The target was a VapC family toxin from a type II toxin-antitoxin system of Campylobacterales. Its site was a largely helical surface of aromatic and aliphatic side chains, bordered by polar and charged residues.

Target sequence: MNKYILDTDIVSYLWDKKSAHHHKVVEHLNYLNDDDIVGISVISIYELTYGMDSFKNEELKAIFKNALEFLQNDQDTNIFSLDANGATFFSQLKLQYKKATGITAKDAKKNDLDLVIASISMGQEAILISNDGIFKRLAELEPKFKYENWLN

Starting minibinder, 67 residues: MSEKDKKLYAFAKKAYEELLEIFKDDPEVRKEVEKRFKEFEEALKKGSPIAIIEILGAIFGIIRENN

The predicted pose of the binder on its target:
Amino acid sequence: MNKYILDTDIVSYLWDKKSAHHHKVVEHLNYLNDDDIVGISVISIYELTYGMDSFKNEELKAIFKNALEFLQNDQDTNIFSLDANGATFFSQLKLQYKKATGITAKDAKKNDLDLVIASISMGQEAILISNDGIFKRLAELEPKFKYENWLN
Amino acid sequence: MSEKDKKLYAFAKKAYEELLEIFKDDPEVRKEVEKRFKEFEEALKKGSPIAIIEILGAIFGIIRENN
Repeated sequence: MNKYILDTDIVSYLWDKKSAHHHKVVEHLNYLNDDDIVGISVISIYELTYGMDSFKNEELKAIFKNALEFLQNDQDTNIFSLDANGATFFSQLKLQYKKATGITAKDAKKNDLDLVIASISMGQEAILISNDGIFKRLAELEPKFKYENWLN
Repeated sequence: MSEKDKKLYAFAKKAYEELLEIFKDDPEVRKEVEKRFKEFEEALKKGSPIAIIEILGAIFGIIRENN
């Protein structure tokens, strides 16, 4: 049994049949074992909520809001939260990234959201699924951080 | 079917029926809604880990394309 966390962009390709990447995401999901766990982080809930609030059609907005609420009420298996236990992972990743790239502390702060996402994944012992290049670099620096790019 | 699966199915069925009503005059969108509900049903029957993500995806994808 493996645990997978899809980032918001990967989820959006799953949902957008017109995307060139849609087929690749579906193919990977079809290869998973039936007892594998697939979910999203709480960061995706933030991003999806913002996207929903930009919708013009109130009836469709209400349907999606109800679906997000249903998912969150059933969250034990599918939404992965940020908590204080991830602080060690966040700190380790940030120090390793700064050392490897030579960026200043100020510039490193621009990566904090991605580092939080990676720290959630490490705390869950999950595999992060994303096409963002920072995660490839983080996985090279920290072997305990597991990462796959399903769009390659 | 588990109690969790029954609750998820009931929620999904209601959501898809609402979408079909909203798009009652758009046969192409209605075909897409029905196809996505069938995909959800198959995922749920298999015990697939993506069943709940499928219902979110169907709703979001339809909204994004028709908002």

The binder's third helix initially lay across target Trp15, Phe55, Phe64 and Leu71, its first helix followed the target helix from Glu59 to Phe70, and its second passed target Lys17. All structures and outcomes came from a model that predicted and scored the interface, and none was confirmed by experiment. Each variant was made from, and compared with, the best design so far, called the reference. Swaps always denote binder residues.

The variant p.Leu19Gln/p.Ile59Trp ranked lower than the starting design. Binder Leu19 in the first helix and Ile59 in the third had both rested against target Ile63, with Ile59 also reaching target Phe64. The variant could not be placed reliably. A polar amide or a bulky indole may have suited this hydrophobic patch poorly, but their effects were not separated.

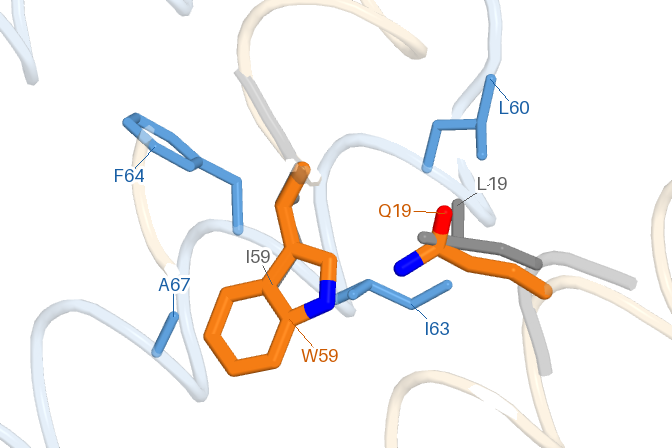
The swaps p.Leu19Gln/p.Ile59Trp near target Leu60, Ile63, Phe64 and Ala67, with old side chains in gray, new ones in orange and target residues in blue. Throughout, dashed lines are the polar contacts of just the one model drawn; the description keeps to bonds found in a majority of the models.

Predicted binding was reduced by p.Lys7Tyr/p.Glu18Ile/p.Asn67His. In the reference, binder Lys7 grazed target Phe70 and Glu18 lay against target Ile63, while the terminal Asn67 met target Phe55 and Lys56 and hydrogen-bonded to the latter's backbone. Losing that bond was a possible cause, although the variant's position was too uncertain to tell.

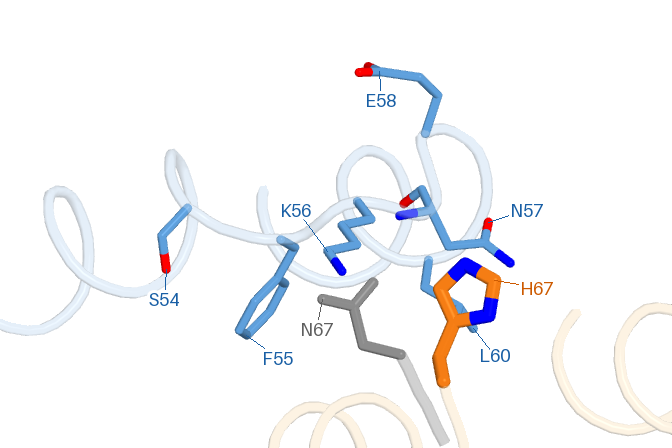
The swap p.Asn67His, laid onto the reference pose, near target Phe55, Lys56 and Asn57.

With p.Ile53Leu/p.Leu56Met, the modelled interface improved, and this variant became the reference. In the third helix, Ile53 had only skimmed target Leu14 and Trp15, whereas Leu53 formed a backbone hydrogen bond to Trp15. Met56 retained the leucine's contacts with target Trp15, Ala67 and Leu71 and exchanged Leu68 for Phe70. Helix-favoring leucine and flexible methionine may together have seated the helix better.

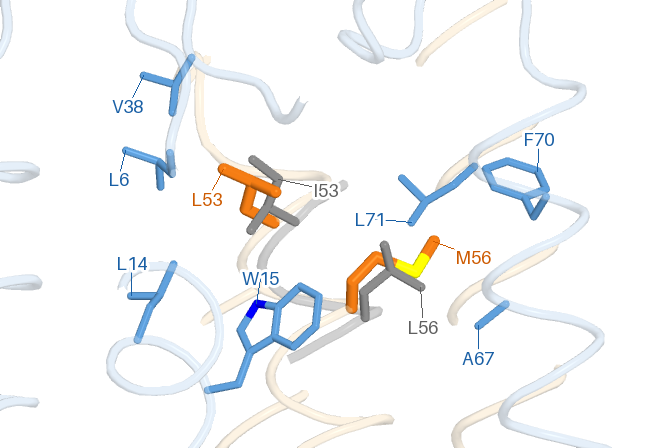
The swaps p.Ile53Leu/p.Leu56Met among target Leu14, Trp15, Ala67, Phe70 and Leu71.

The combination p.Ile59Leu/p.Phe60Gly/p.Ile63Val, all in the third helix, was inferior by the score. Binder Phe60 had spanned target Trp15, Phe64, Ala67 and Leu68, a surface that glycine hardly reached. Val63 kept target Phe55 and Leu60 but lost target Ile63 and Phe64, and Leu59 met target Ile63 instead of Ala67. The loss of hydrophobic volume was a likely cause.

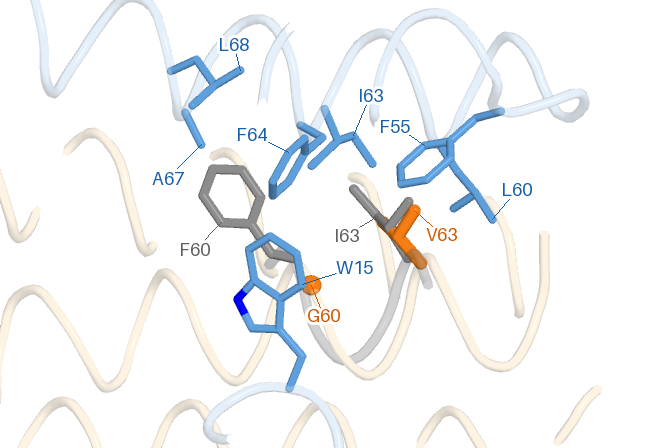
The swaps p.Phe60Gly/p.Ile63Val facing target Trp15, Phe55, Leu60 and Phe64.

Predicted affinity fell with p.Arg36Ile/p.Ile63Phe. In the second helix, Ile36 removed a positive charge beside target Lys17 but found no lasting partner. Binder Phe63, like valine before it, held only target Phe55 and Leu60, suggesting that shape mattered more than size at this position.

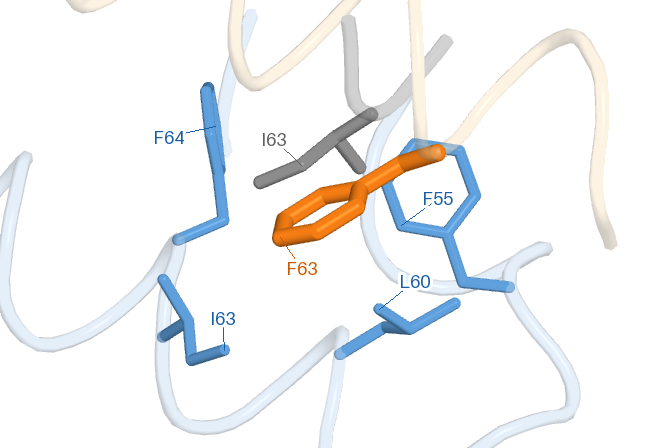
The swap p.Ile63Phe beside target Phe55, Leu60, Ile63 and Phe64.

The pair p.Glu32Pro/p.Glu65Arg ranked lower. Pro32 gave up a salt bridge to target Lys17 and may have distorted the second helix. In the third, Arg65 turned a like-charge approach to target Asp16 into a salt bridge, but brought its own positive charge near target Lys18, perhaps trading one repulsion for another.

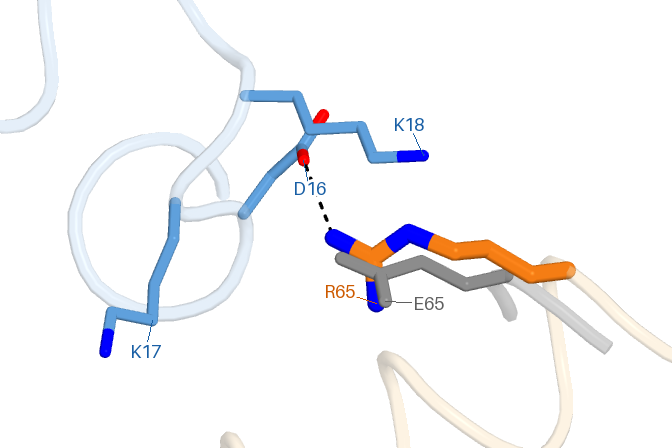
The swap p.Glu65Arg near target Asp16, Lys17 and Lys18.

The modelled interface deteriorated sharply with p.Glu18Val/p.Gly57Arg/p.Asn66Asp. Binder Glu18 had contacted target Ile63, while Gly57 and Asn66 in the third helix had lightly brushed target Trp15 and Leu60, respectively. No dependable arrangement emerged for the variant, so crowding of Trp15 by the long arginine remained a conjecture.

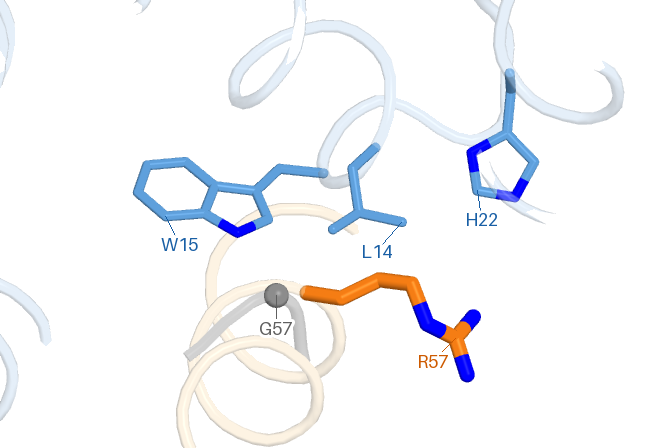
The swap p.Gly57Arg beside target Leu14, Trp15 and His22.

Predicted binding was essentially unchanged by p.Lys4Pro/p.Phe60Ile, and the reference was retained. Near the start of the first helix, Pro4 touched target Asp76 as lysine had. Binder Ile60 lost target Ala67 and Leu68 but still covered Trp15 and Phe64, so an aromatic ring appeared dispensable there.

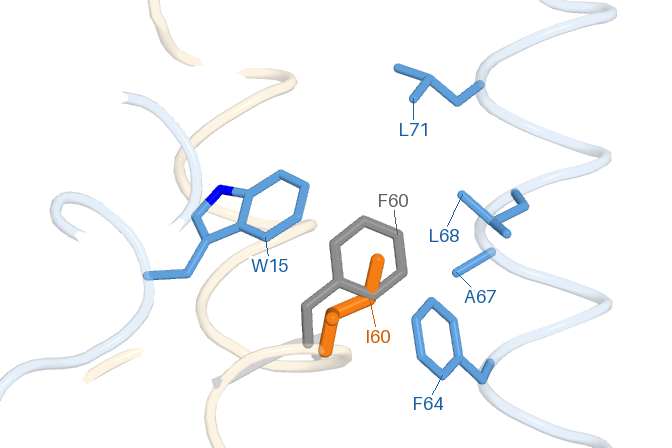
The swap p.Phe60Ile among target Trp15, Phe64, Ala67 and Leu68.

The variant p.Leu8Thr/p.Pro49Gln/p.Phe60Lys ranked about level with the reference and was not adopted. The smaller Thr8 largely withdrew from target Phe70, while Gln49 in the binder's loop reached target Thr77. Lys60 lay against target Trp15, Phe55 and Phe64, presumably through its aliphatic stem. The binder also shifted, and its Glu54 gained a salt bridge to target Lys17, so gains may have offset losses.

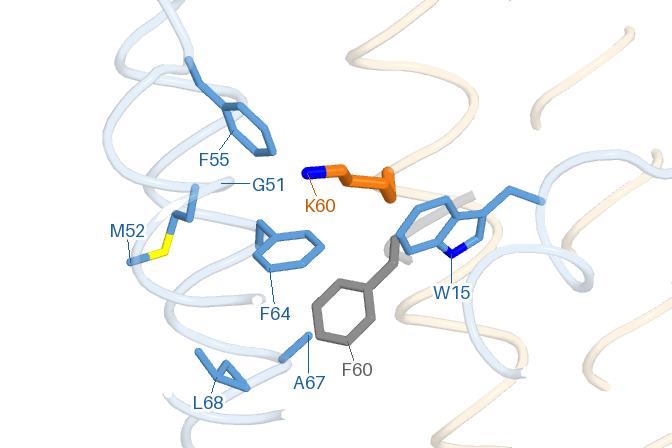
The swap p.Phe60Lys near target Trp15, Phe55 and Phe64.

With p.Arg36Leu/p.Ile50Ala, predicted affinity held roughly steady, and the reference stayed. Leu36 removed both the like-charge pairing and most of the packing with target Lys17. In the loop, Ala50 still reached target Leu29, suggesting that this contact did not require a large side chain.

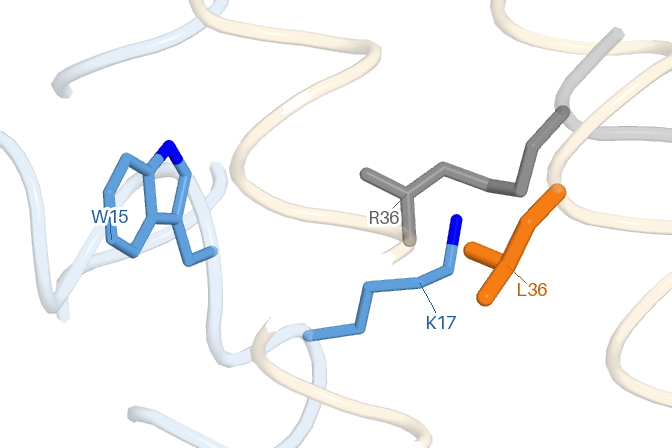
The swap p.Arg36Leu beside target Trp15 and Lys17.

The swaps p.Ile52Phe/p.Leu53Pro/p.Gly57Ile reduced predicted binding. Phe52 preserved contact with target Phe70 and Leu71, and Ile57 added packing against target Leu14, Trp15 and Lys17. Pro53 touched target Leu14 but lost the backbone hydrogen bond to Trp15. Proline or the added bulk may have unsettled the start of the third helix despite the new contacts.

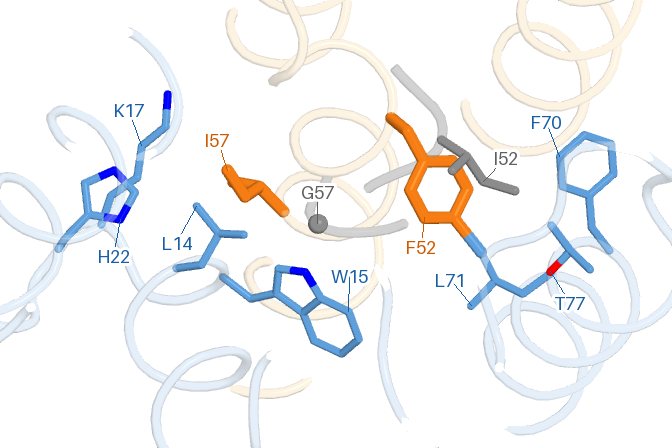
The swaps p.Ile52Phe/p.Gly57Ile near target Leu14, Trp15, Lys17, Phe70 and Leu71.

The variant p.Glu18Met/p.Glu39Lys was inferior by the score. Met18 lay against target Ile63 just as glutamate had. In the second helix, Lys39 replaced a salt bridge to target Lys17 with two neighboring positive charges, making repulsion a plausible contributor.

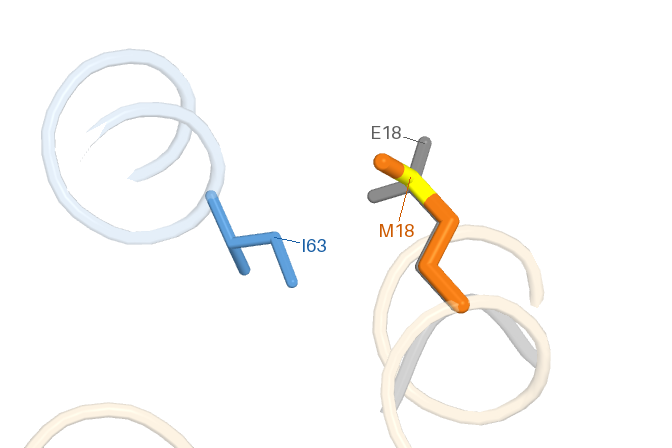
The swap p.Glu18Met beside target Ile63.

For p.Glu18Asp/p.Arg36Asn, predicted binding was about the same, and neither swap was kept. The shorter Asp18 still reached target Ile63, and neutral Asn36 hydrogen-bonded to target Lys17 where arginine had presented a like charge. This seemingly favorable exchange brought no net gain.

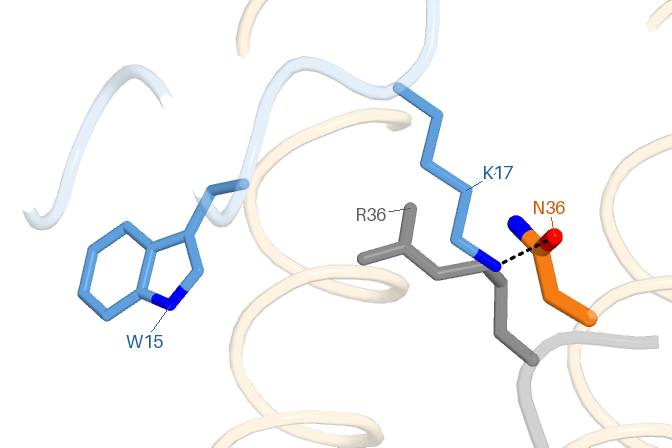
The swap p.Arg36Asn near target Trp15 and Lys17.

The pair p.Glu39Pro/p.Arg64Glu ranked higher and was carried forward. Neither new residue held a stable target contact: Pro39 gave up the salt bridge to target Lys17, and Glu64 replaced an arginine that had only grazed target Ser12. The benefit may have been indirect, since binder Lys35 and Arg36 no longer approached Lys17, Met56 gained target Phe64 and Leu68, and Ile50 gained target Leu14.

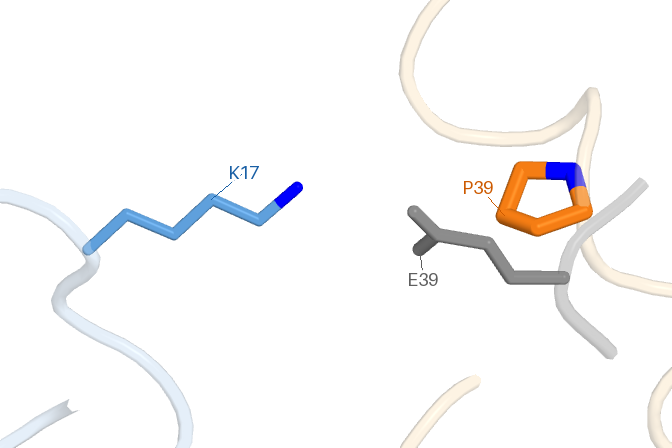
The swap p.Glu39Pro near target Lys17.

Predicted affinity fell steeply with p.Gly57Ile/p.Ile63Ala. Ala63 retained target Phe55 and Leu60 but no longer reached Phe64. Ile57 pressed against target Leu14 and Trp15, while binder Leu53 lost its hydrogen bond to Trp15 and Met56 its packing on that residue. Bulk at position 57 may thus have displaced more useful contacts, compounding the truncation at 63.

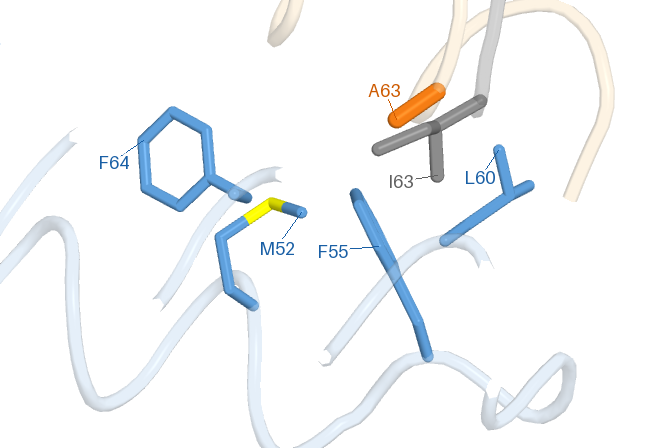
The swap p.Ile63Ala among target Met52, Phe55, Leu60 and Phe64.

The variant p.Lys7Arg/p.Phe11His/p.Ile55Met was far superior by the score and became the reference. In the first helix, Arg7 formed a salt bridge to target Asp74, where lysine had merely skimmed Phe70. His11 kept target Asn66 and Phe70 but released Ala67, now met by binder Met55, whose predecessor had lacked a consistent partner. Binder Lys4 also gained hydrogen bonds to target Gln75 and Thr77. These polar links probably secured the edge of the site, although no swap could be credited alone.

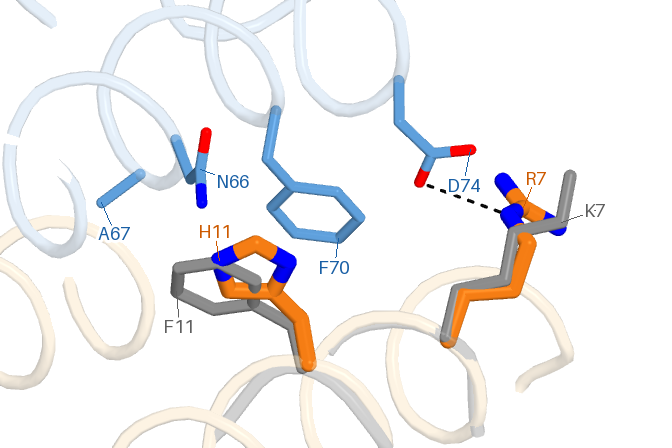
The swaps p.Lys7Arg/p.Phe11His beside target Asn66, Ala67, Phe70 and Asp74.

With p.Glu18Lys/p.Pro49Lys/p.Asn67Ser, the modelled interface deteriorated. Lys18 and Lys49 preserved contacts with target Ile63 and Val38, respectively, and Lys49 added a hydrogen bond to the backbone of target Asn33. The short Ser67, however, lost the bonds to the backbone of target Lys56 and Asn57, and binder Lys4 lost those to target Gln75 and Thr77. Both ends of the binder may have loosened.

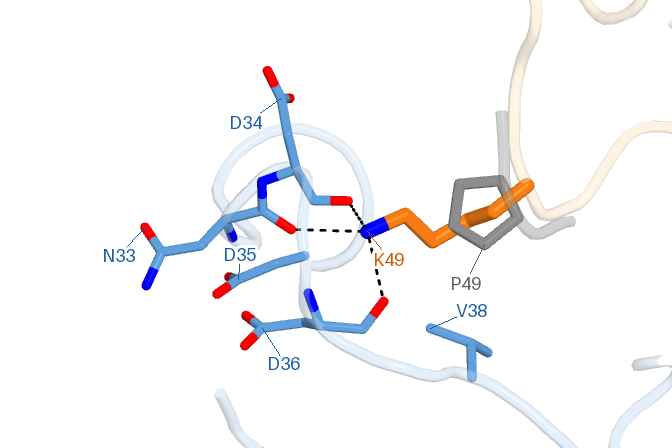
The swap p.Pro49Lys near target Asn33, Asp34, Asp36 and Val38.

The variant p.Phe23Tyr/p.Asn67His ranked far lower. In the first helix, Tyr23 maintained contact with target Leu60. His67 touched only target Phe55, forfeiting the backbone bonds that asparagine's amide had made, and binder Lys4 again lost target Gln75 and Thr77. The contacts did not explain why this drop exceeded that of the serine variant.

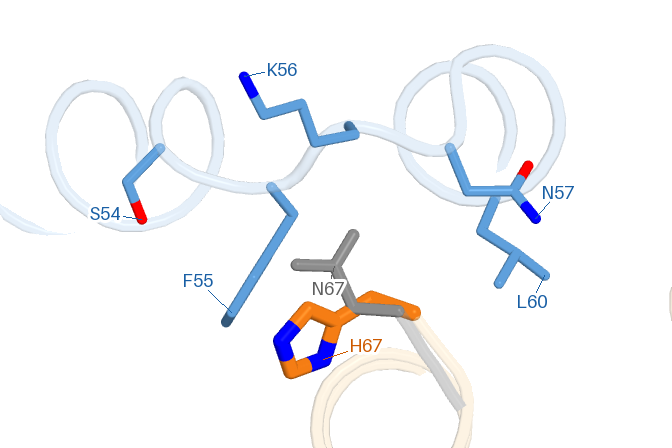
The swap p.Asn67His beside target Phe55, Lys56, Asn57 and Leu60.

The best design overall carried p.Lys7Arg/p.Phe11His/p.Glu39Pro/p.Ile53Leu/p.Ile55Met/p.Leu56Met/p.Arg64Glu. It ranked far higher than the starting design, and its interface was predicted with confidence.

Final sequence: MSEKDKRLYAHAKKAYEELLEIFKDDPEVRKEVEKRFKPFEEALKKGSPIAILEMMGAIFGIIEENN

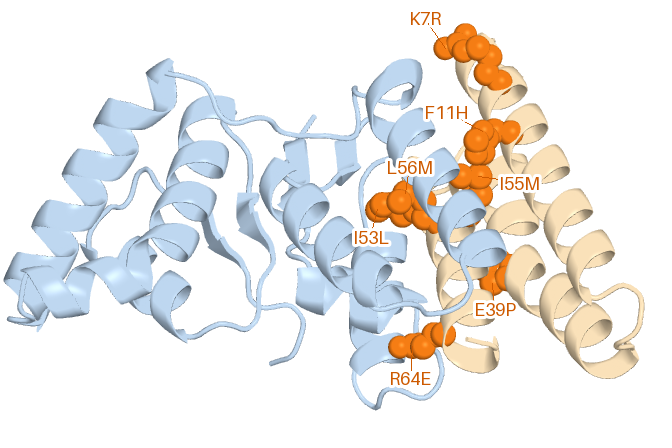
The whole final complex, with the target in pale blue, the binder in pale orange and side chains differing from the start as orange spheres.

The predictions favored a hydrophobic third helix flanked by polar anchors, although swaps always came in groups and each positional preference was an inference. At the center, binder Met56 covered target Trp15, Phe64, Leu68 and Leu71, Leu53 made a backbone bond to Trp15, and Met55 reached target Ala67. Isoleucine was favored at binder position 59, against target Ile63 and Phe64, and at 63, against target Phe55, Leu60 and Phe64. Position 60 accepted phenylalanine, isoleucine or lysine, each large enough to meet target Trp15 and Phe64. Along the first helix, Leu19, Ile22 and Phe23 supplied nonpolar cover for target Leu60 and Ile63. At the edges, the favored arrangement had Arg7 paired with target Asp74, His11 against target Asn66 and Phe70, Lys4 bonded around target Gln75 and Thr77, and Asn67 bonded to the backbone of target Lys56 and Asn57. The predictions disfavored binders with bulk in place of Gly57, glycine at 60, proline at 32 or 53, a replacement for Ile63 or Asn67, or added positive charge beside target Lys17.